Tuning a nanobody against a plant Trm112p-like protein

The target's surface mixes greasy side chains with polar and charged ones, which poses a chemical problem. Covering a greasy patch pays only if the shapes fit, while burying a polar group costs it its water unless a partner takes over.

Target sequence: MRLLTHNMLACNIKGVTKGFPLGIEHTRLETKESELNADFLRHIFPKLDWKAFHEAAQSVGVNNIPDQVEPVMLDDDEFLRKFHHALLEVHLEEGALICPETGRRFPVTKGVPNMLLNEDEV

Starting nanobody (VHH): EVQLVESGGGLVQPGGSLRLSCVGSGRTIILYDMGWYRQAPGQEPEFLARIELEGNTEYADSVKGRFTISRDLAKSTVYLQMDYLKPEDTAVYYCNADTVELGSDAWGQGTQVTVSS

Backbone model:
């Protein structure tokens, strides 16, 4: 699971109102190289919750992401490389996503989060 | 769930061109690898083209150089530009969204392309 996907996931348990961002527990991370697409990164940037992305990056050991981004930084190749690496090249393979309100654990196995809710949670 | 609707199919003469569109709704297509497949009657489904979440493209050898996949993320739309069409390109064309990390696929209903004089 990449941090792009993490930024789009929330706890949807019945009655949860602050189920975003999910906490990250990791037992196995992998780096998988991919081609940098600057136009994609510029397009996705305004669609991200940057605070959530920055915090998620830190929780997976990526500490070179600025907590604030100025529009001019999207033209900086070094920034784009760091952004690309954190967003798309770091993979959570084993671990869990944690509801920040309830503490409910969503296991991640082979890079896939199991977001299924129990019958009493819907 | 993303819901997909194809359009732009129709009747075209050999050597002609069509542009197929696939509009995603319910969810942004940005989380998906997007692809095009086709199926003629009595044939197995054939992979044609894919655009990965990161923007990389892949083509089947049978269509490379004639077909081009592209997307407009702001419109939640993926395109298949088909040039130099041949009668053997006659099929129903399907759009696919692969949920790379969410464990499910979505498919459109298909759009008919007929290449005939």
């Amino acid at each position: 699971m990449r941090l792009l996907t993490h930024n789009m996931l929330a706890c949807n348990i019945k009655g949860v109102t602050k189920g975003f961002p999910l906490g990250i527990e990791h037992t196995r991370l992998e780096t998988k190289e991919s081609e940098l697409n600057a136009d994609f990164l510029r397009h996705i940037f305004p669609k991200l919750d940057w605070k959530a992305f920055h915090e998620a990056a830190q929780s997976v050991g990526v500490n070179n992401i600025p907590d604030q981004v100025e529009p001019v930084m999207l033209d900086d190749d070094e920034f784009l490389r760091k952004f690309h690496h954190a967003l798309l090249e770091v993979h959570l393979e084993e671990g869990a996503l944690i509801c920040p309100e309830t503490g409910r654990r969503f296991p991640v196995t082979k890079g896939v989060p199991n977001m299924l809710l129990n019958e009493d949670e819907v | 769930e993303v819901q997909l609707v194809e359009s732009g199919g129709g009747l075209v003469q050999p050597g002609g061109s069509l542009r197929l569109s696939c509009v995603g709704s319910g969810r942004t297509i940005i989380l998906y690898d997007m692809g095009w497949y086709r199926q003629a009657p009595g044939q197995e489904p054939e992979f044609l083209a894919r655009i990965e979440l990161e923007g990389n493209t892949e083509y089947a050898d049978s269509v490379k150089g004639r077909f081009t996949i592209s997307r407009d993320l702001a419109k939640s739309t993926v395109y298949l530009q088909m040039d130099y069409l041949k009668p053997e390109d006659t099929a129903v064309y399907y759009c696919n969204a692969d949920t790379v990390e969410l464990g499910s696929d979505a498919w459109g209903q298909g759009t008919q392309v007929t290449v005939s004089s």

All structures here are computed, and every verdict comes from a predicted interface rather than a measured affinity. Residues are numbered sequentially along each chain, not by an antibody scheme. Mutations are always in the binder, and target residues are marked as such. Each design is built on and compared with the current lead, initially the starting nanobody, which the model cannot place reliably on the target.

1. Design 1 combines p.Glu54Met in CDR2 with p.Val100Ser in CDR3, where the original contacts are unknown. Is it predicted to bind more strongly? Result: No, it appears to bind more weakly. Exchanging an acid for a greasy chain and a greasy chain for a hydroxyl yields no reliable pose, so the cause is unclear.

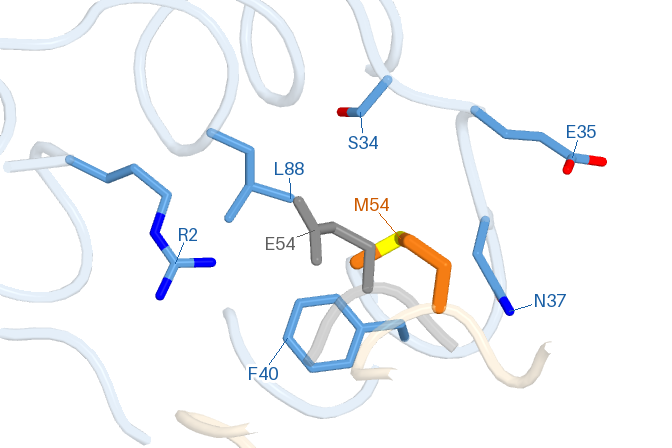
Close-up of p.Glu54Met near target Ser34, Asn37 and Leu88, with the old side chain gray, the new one orange and target residues blue. In every panel, a dashed line is a polar contact in that particular model; a bond that most other predictions lack is treated as absent in the text.

2. Do p.Leu53Val in CDR2 and p.Val100Ser and p.Glu101Trp in CDR3, again at positions without known partners, render the binder less effective? Result: Yes, less effective in the prediction. With two smaller side chains and a bulky ring replacing an acid, its placement stays uncertain.

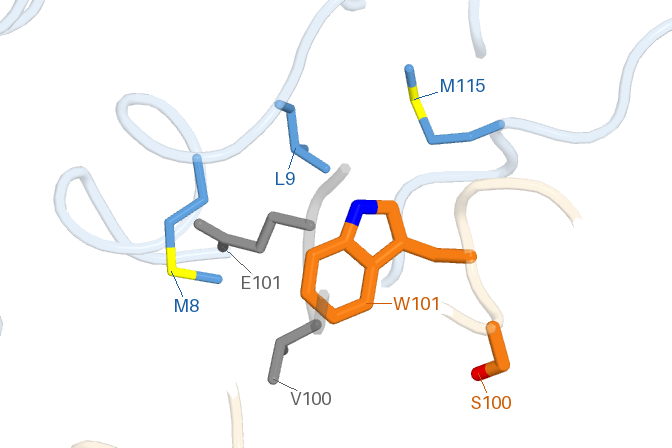
p.Glu101Trp and p.Val100Ser near target Met8, Leu9 and Met115, with the old binder laid onto the new pose.

3. Design 3 alters one unplaced residue in each CDR: p.Arg27Tyr, p.Gly55Leu and p.Glu101Met. Is it going to bind worse? Result: Yes, it is modelled as worse. Shedding two charges and adding hydrophobic surface does not settle it on the target.

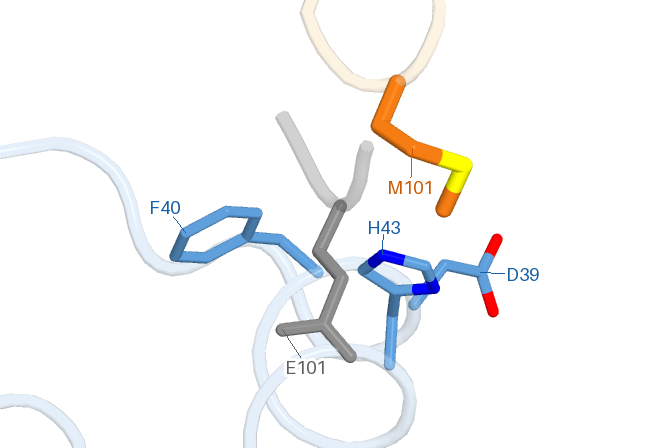
p.Glu101Met near target Asp39, Phe40 and His43, with the old binder laid onto the new pose.

4. Would p.Leu53Val and p.Asn56Ser, which shorten two CDR2 residues of unknown role, hurt the binder's grip? Result: Yes, they are expected to weaken binding. There are no dependable contacts to explain why.

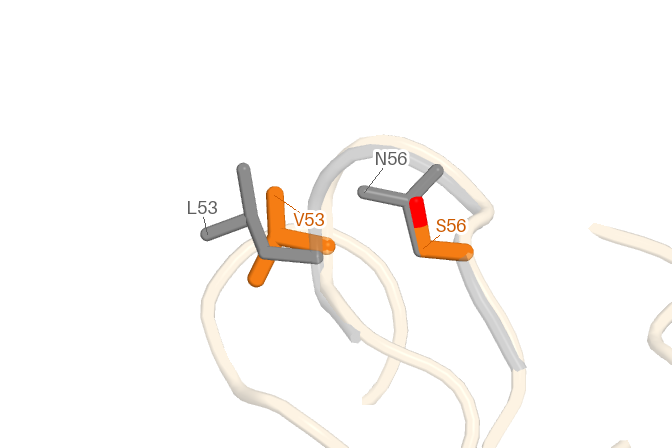
p.Leu53Val and p.Asn56Ser, with the old binder laid onto the new pose and no target residue close enough to draw.

5. Design 5 changes neighbouring CDR3 residues, neither with an established contact, by p.Glu101Tyr and p.Leu102Ala. Is stronger binding predicted? Result: No, it appears weaker, and the pose is unresolved. Every large uncharged replacement for Glu101 so far has fared poorly, though always alongside other mutations.

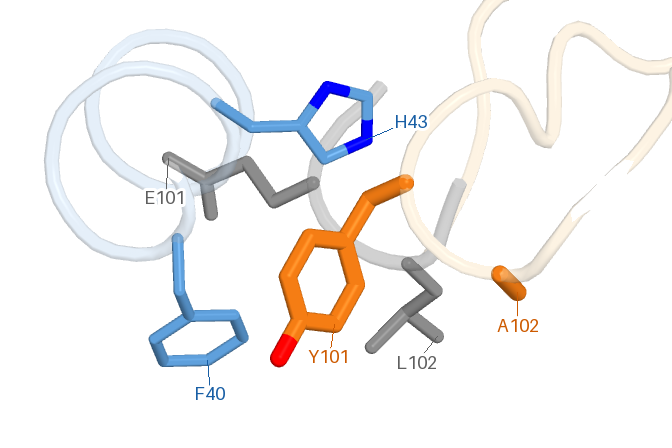
p.Glu101Tyr and p.Leu102Ala near target Phe40 and His43, with the old binder laid onto the new pose.

6. Do p.Leu31Val in CDR1 and p.Glu101Asp, each trimming one carbon from a residue with no known partner, make the binder less effective? Result: Yes, it is computed to be less effective. Both preserve chemical character, but without a trustworthy pose neither can be blamed.

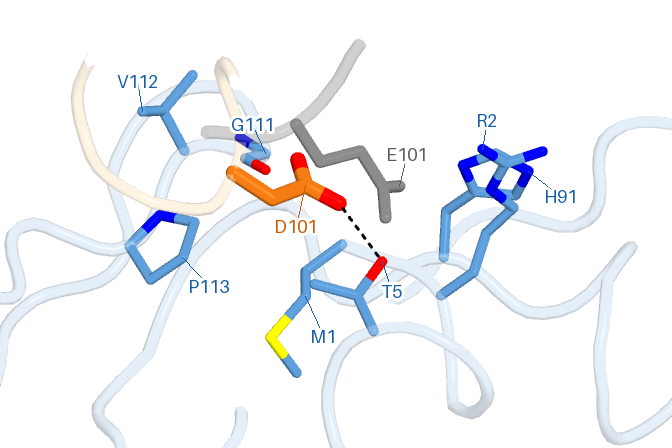
p.Glu101Asp near target Met1, Arg2 and Thr5.

7. Design 7 carries p.Leu31Val, p.Leu53Pro and p.Glu54Gly, still with no starting contacts to go on. Is it going to bind worse? Result: Yes, the prediction is worse. Proline restricts the backbone and glycine loosens it, so CDR2 may change shape, but the docking is too uncertain to tell.

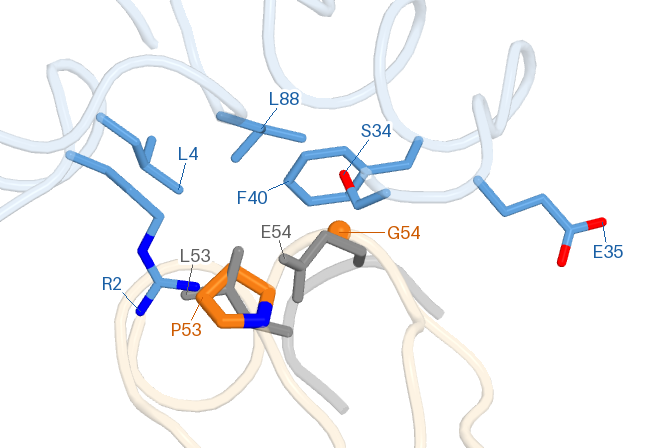
p.Glu54Gly and p.Leu53Pro near target Ser34, Phe40 and Leu88.

8. Would p.Leu53Ile with p.Glu101Asp, two conservative changes to residues not yet placed, hurt the grip? Result: No, they are predicted to improve it greatly, and this becomes the current lead. A credible pose emerges, with Ile53 against target Phe40. Asp101 lies against target Met1, Arg2 and Thr5, forms a salt bridge with that arginine, and hydrogen-bonds to its backbone and to the threonine. A short carboxylate plausibly suits this cluster of hydrogen-bond donors. Yet design 6 also has Asp101, so the credit goes to the pair.

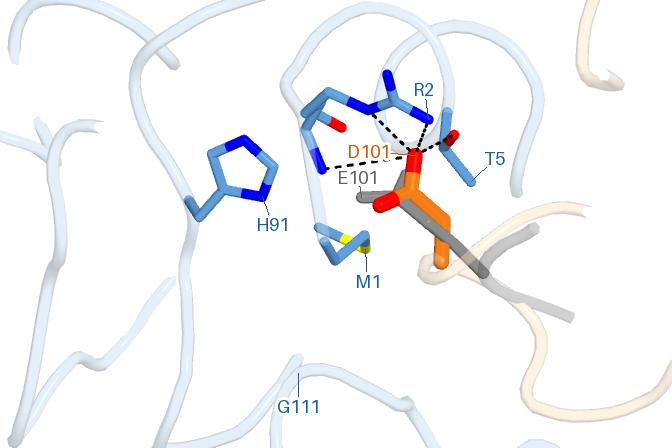
p.Glu101Asp beside target Met1, Arg2 and Thr5.

9. Design 9 adds p.Ile29Tyr, p.Glu54Gln and p.Thr99Ser. Ile29 in CDR1 has no steady partner, and Thr99 in CDR3 grazes target Arg2. Glu54 hydrogen-bonds to target Ser34, bonds through its own backbone to target Asn37, and rests on target Leu88. Is stronger binding predicted? Result: Yes, it appears much stronger, and all three mutations enter the current lead. Gln54 keeps the same contacts, while Tyr29 and Ser99 make no lasting ones. Binder Arg27 gains a hydrogen bond to the backbone of target Met8, though Asp101 loses packing on target Arg2, as does binder Leu102 on target Thr5. A neutral amide may be cheaper to bury beside a leucine, but the contacts do not explain so large a gain.

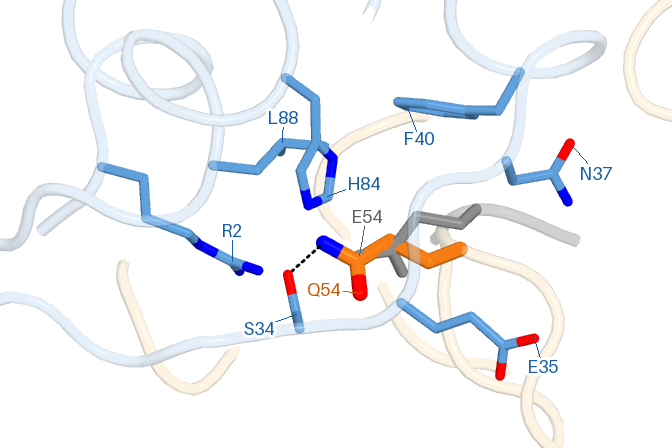
p.Glu54Gln among target Ser34, Glu35, Asn37 and Leu88.

10. Arg27 now bonds to the backbone of target Met8, Leu31 nestles against target Leu4, Thr5 and Met8, and Asp101 pairs with target Arg2. Do p.Arg27Val, p.Leu31Lys and p.Asp101Lys render the binder less effective? Result: Yes, far less effective by prediction, with no reliable pose. Valine lacks a side-chain donor, one lysine would bring charge to a greasy patch, and the other would face an arginine. Any of these could be responsible.

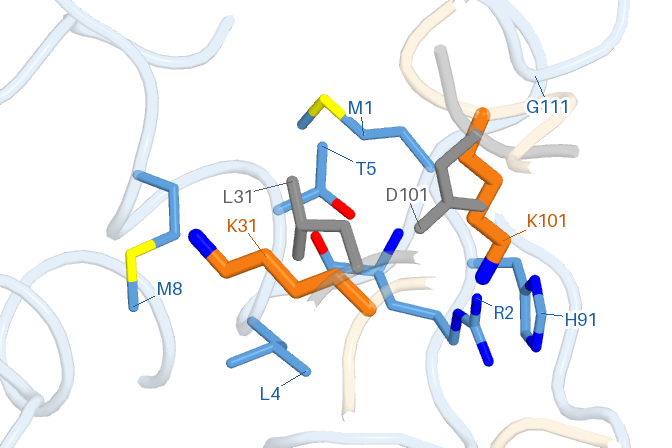
p.Asp101Lys and p.Leu31Lys near target Arg2, Leu4, Thr5 and Met8, with the variant laid onto the earlier pose.

11. Thr28 in CDR1 has no regular partner, and Val100 only brushes target Val112. Is a variant with p.Thr28Leu and p.Val100Gly going to bind worse? Result: No, it is predicted to bind better and becomes the current lead. Leu28 packs against target Met8, while Gly100 still skims target Val112. Gln54 gains a hydrogen bond to the backbone of target Glu35, and Asp101 regains its packing on target Arg2. Leucine probably extends the hydrophobic contact, and glycine may let CDR3 settle, but their contributions cannot be separated.

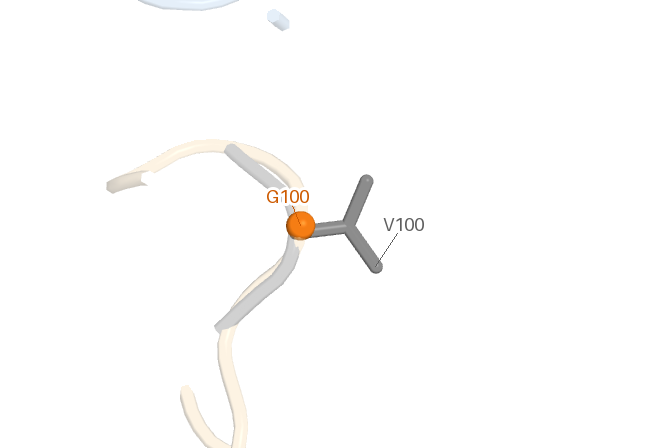
p.Val100Gly, with no target residue close enough to draw.

12. Leu31 covers target Leu4, Thr5 and Met8, Asn56 scarcely reaches target Glu35, and Asp101 holds its salt bridge. Would p.Leu31Gln, p.Asn56Tyr and p.Asp101Gln hurt the grip? Result: Yes, they are expected to weaken it severely, and the pose becomes unreliable. Gln101 cannot form a salt bridge, and Gln31 is polar. As in design 10, both positions change together, so either may matter.

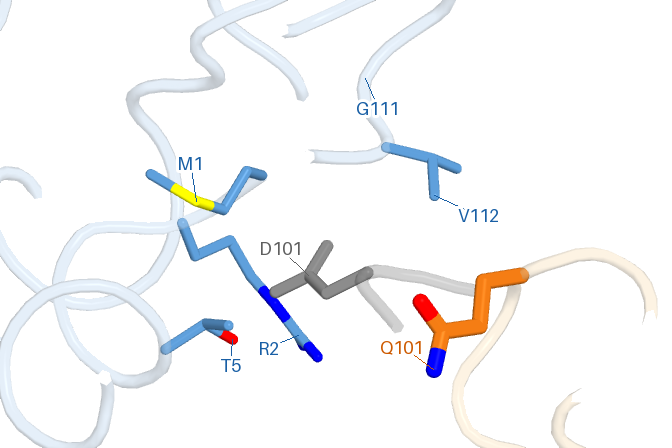
p.Asp101Gln near target Met1, Arg2 and Thr5, with the variant laid onto the earlier pose.

13. Ile53 rests on target Phe40, Gly55 grazes target Asn37, and Leu102 lightly touches target Thr5, Leu9 and Val112. Is the p.Ile53Gln, p.Gly55Ser, p.Leu102Tyr variant predicted to bind more strongly? Result: No, it appears far weaker, despite new contacts. Gln53 stays on target Phe40 and hydrogen-bonds to target Arg2, Ser55 bonds to target Asn37, and Arg27 packs on target Met8. Tyr102 brushes only target Val112. However, Gln54 loses its bond to target Glu35, and Asp101 loses its packing on target Met1 and its bond to the backbone of target Arg2. The new bonds may not repay disturbing the existing ones.

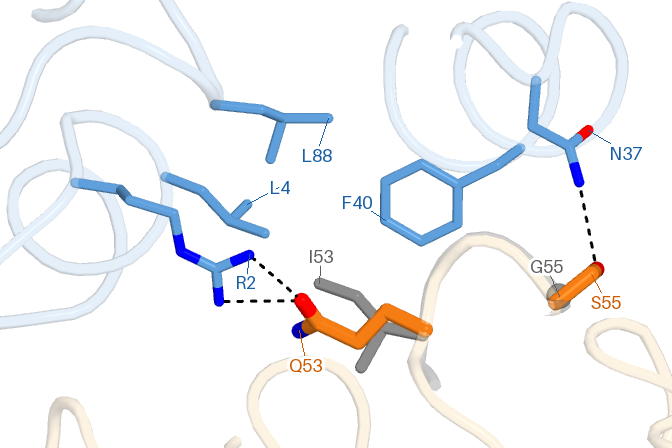
p.Ile53Gln and p.Gly55Ser near target Arg2, Asn37 and Phe40.

14. Ile30 in CDR1 sits on target Phe40 and Ile44, Leu31 on target Leu4, Thr5 and Met8, and Ile53 on target Phe40. Do p.Ile30Pro, p.Leu31Tyr and p.Ile53Val make the binder less effective? Result: Yes, much less effective in the model, which can no longer place it reliably. The replacements remain largely hydrophobic, suggesting that side-chain size and loop shape matter too.

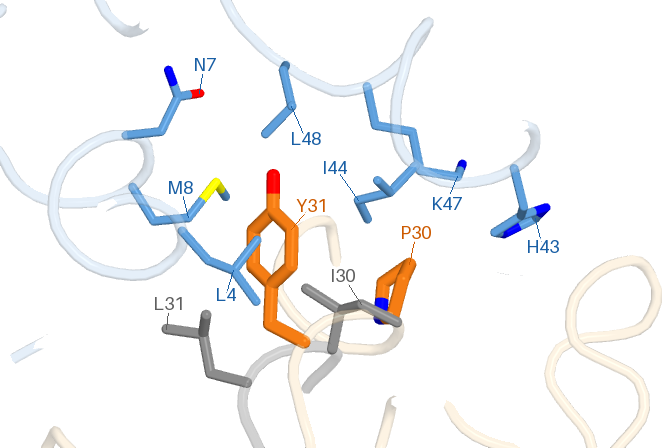
p.Leu31Tyr and p.Ile30Pro near target Leu4, Met8 and Ile44.

15. Gln54 contacts target Ser34, Glu35, Asn37 and Leu88, while Asn56 lies at the fringe of target Glu35. Is a variant with p.Gln54His and p.Asn56Lys going to bind worse? Result: No, it is predicted to bind about equally, and the current lead stays. His54 packs on target Ser34 and keeps only the backbone bond to target Asn37. Lys56 finds no steady partner, and Asp101 loses packing on target Arg2. The glutamine's side-chain bonds thus seem replaceable.

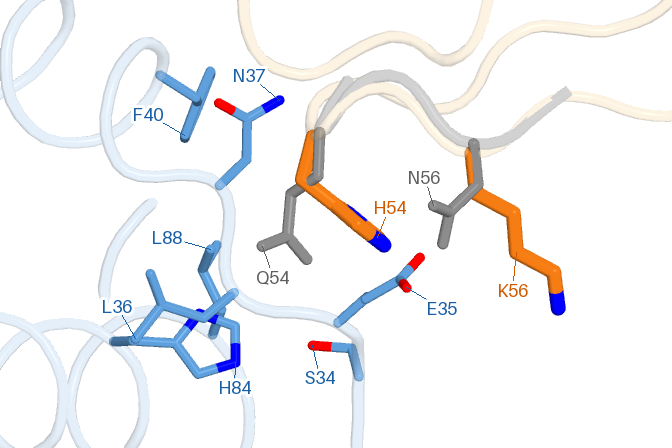
p.Gln54His and p.Asn56Lys near target Ser34, Glu35, Asn37 and Leu88.

16. Arg27 bonds to the backbone of target Met8, and Gly55 skirts target Asn37. Would p.Arg27Gln and p.Gly55Arg hurt the grip? Result: Yes, they are predicted to weaken binding. Gln27 makes no lasting contact, and Arg55 merely brushes target Asn37 and Asp39, without a salt bridge. Ile30 slips off target Ile44, and Gln54 loses its bond to target Glu35. Glutamine may be too short to replace Arg27, and a side chain at 55 may shift CDR2.

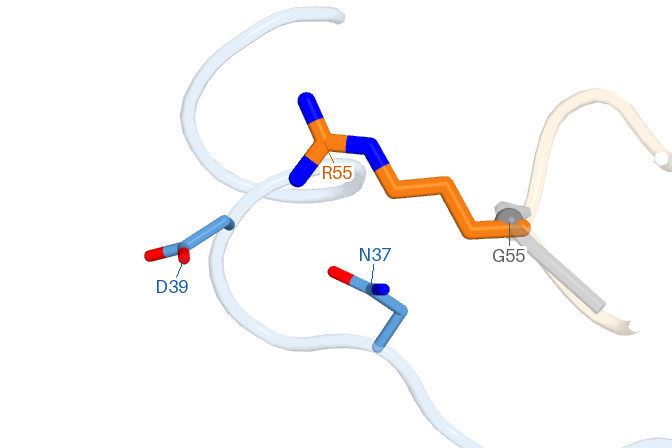
p.Gly55Arg near target Asn37 and Asp39.

17. Leu28 packs on target Met8, Ile53 on target Phe40, and Gln54 on target Leu88 amid its hydrogen bonds. Is the p.Leu28Ile, p.Ile53Gly, p.Gln54Arg variant predicted to bind more strongly? Result: No, it appears far weaker and has no dependable pose. Glycine removes the side chain covering the phenylalanine, a plausible cause, although the bulky arginine or reshaped residue 28 could contribute.

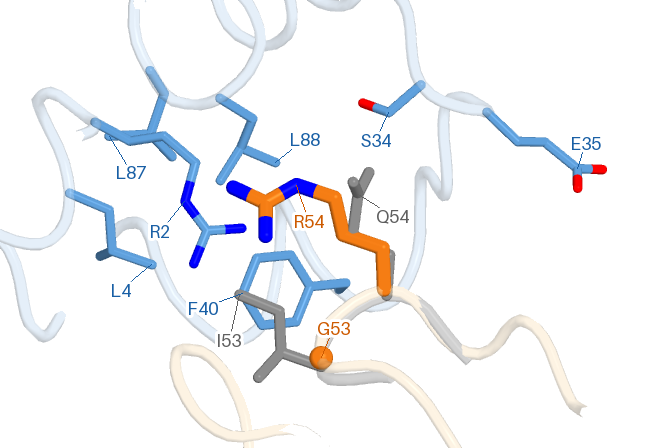
p.Gln54Arg and p.Ile53Gly near target Arg2, Phe40 and Leu88, with the variant laid onto the earlier pose.

The best overall is design 11, with a confidently modelled interface and far better predicted binding than the start. It carries p.Thr28Leu, p.Ile29Tyr, p.Leu53Ile, p.Glu54Gln, p.Thr99Ser, p.Val100Gly and p.Glu101Asp.

Final sequence: EVQLVESGGGLVQPGGSLRLSCVGSGRLYILYDMGWYRQAPGQEPEFLARIEIQGNTEYADSVKGRFTISRDLAKSTVYLQMDYLKPEDTAVYYCNADSGDLGSDAWGQGTQVTVSS

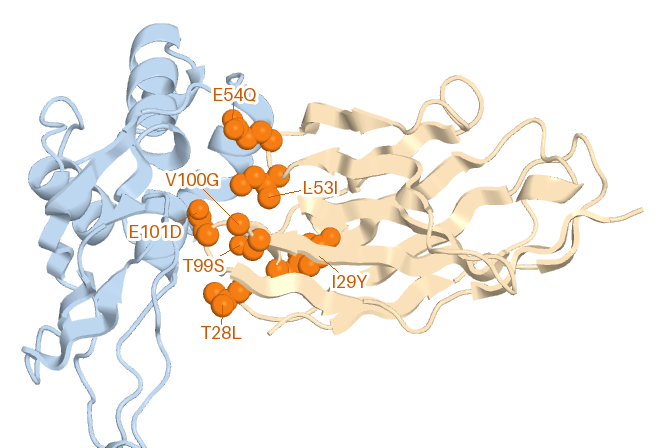
The whole final complex, with the target pale blue, the binder pale orange and side chains that differ from the start as orange spheres.

The predictions favor well-fitted aliphatic side chains over the target's helices. Binder Leu28 and Leu31 cover target Met8, with Leu31 also reaching target Leu4 and Thr5. Binder Ile30, Ile53 and framework Leu73 gather on target Phe40, with Ile30 extending to target Ile44 and Leu73 to target His43. Around this core they favor a short acid at binder position 101 for target Arg2 and Thr5, a long donor at 27 for the backbone of target Met8, and glutamine or histidine at 54 beside target Ser34 and Asn37.

They disfavor designs that remove the acid at 101, put polar or differently sized residues at 31 or 53, or replace Gly55. Since every design changes several residues at once, these preferences are inferences from combinations.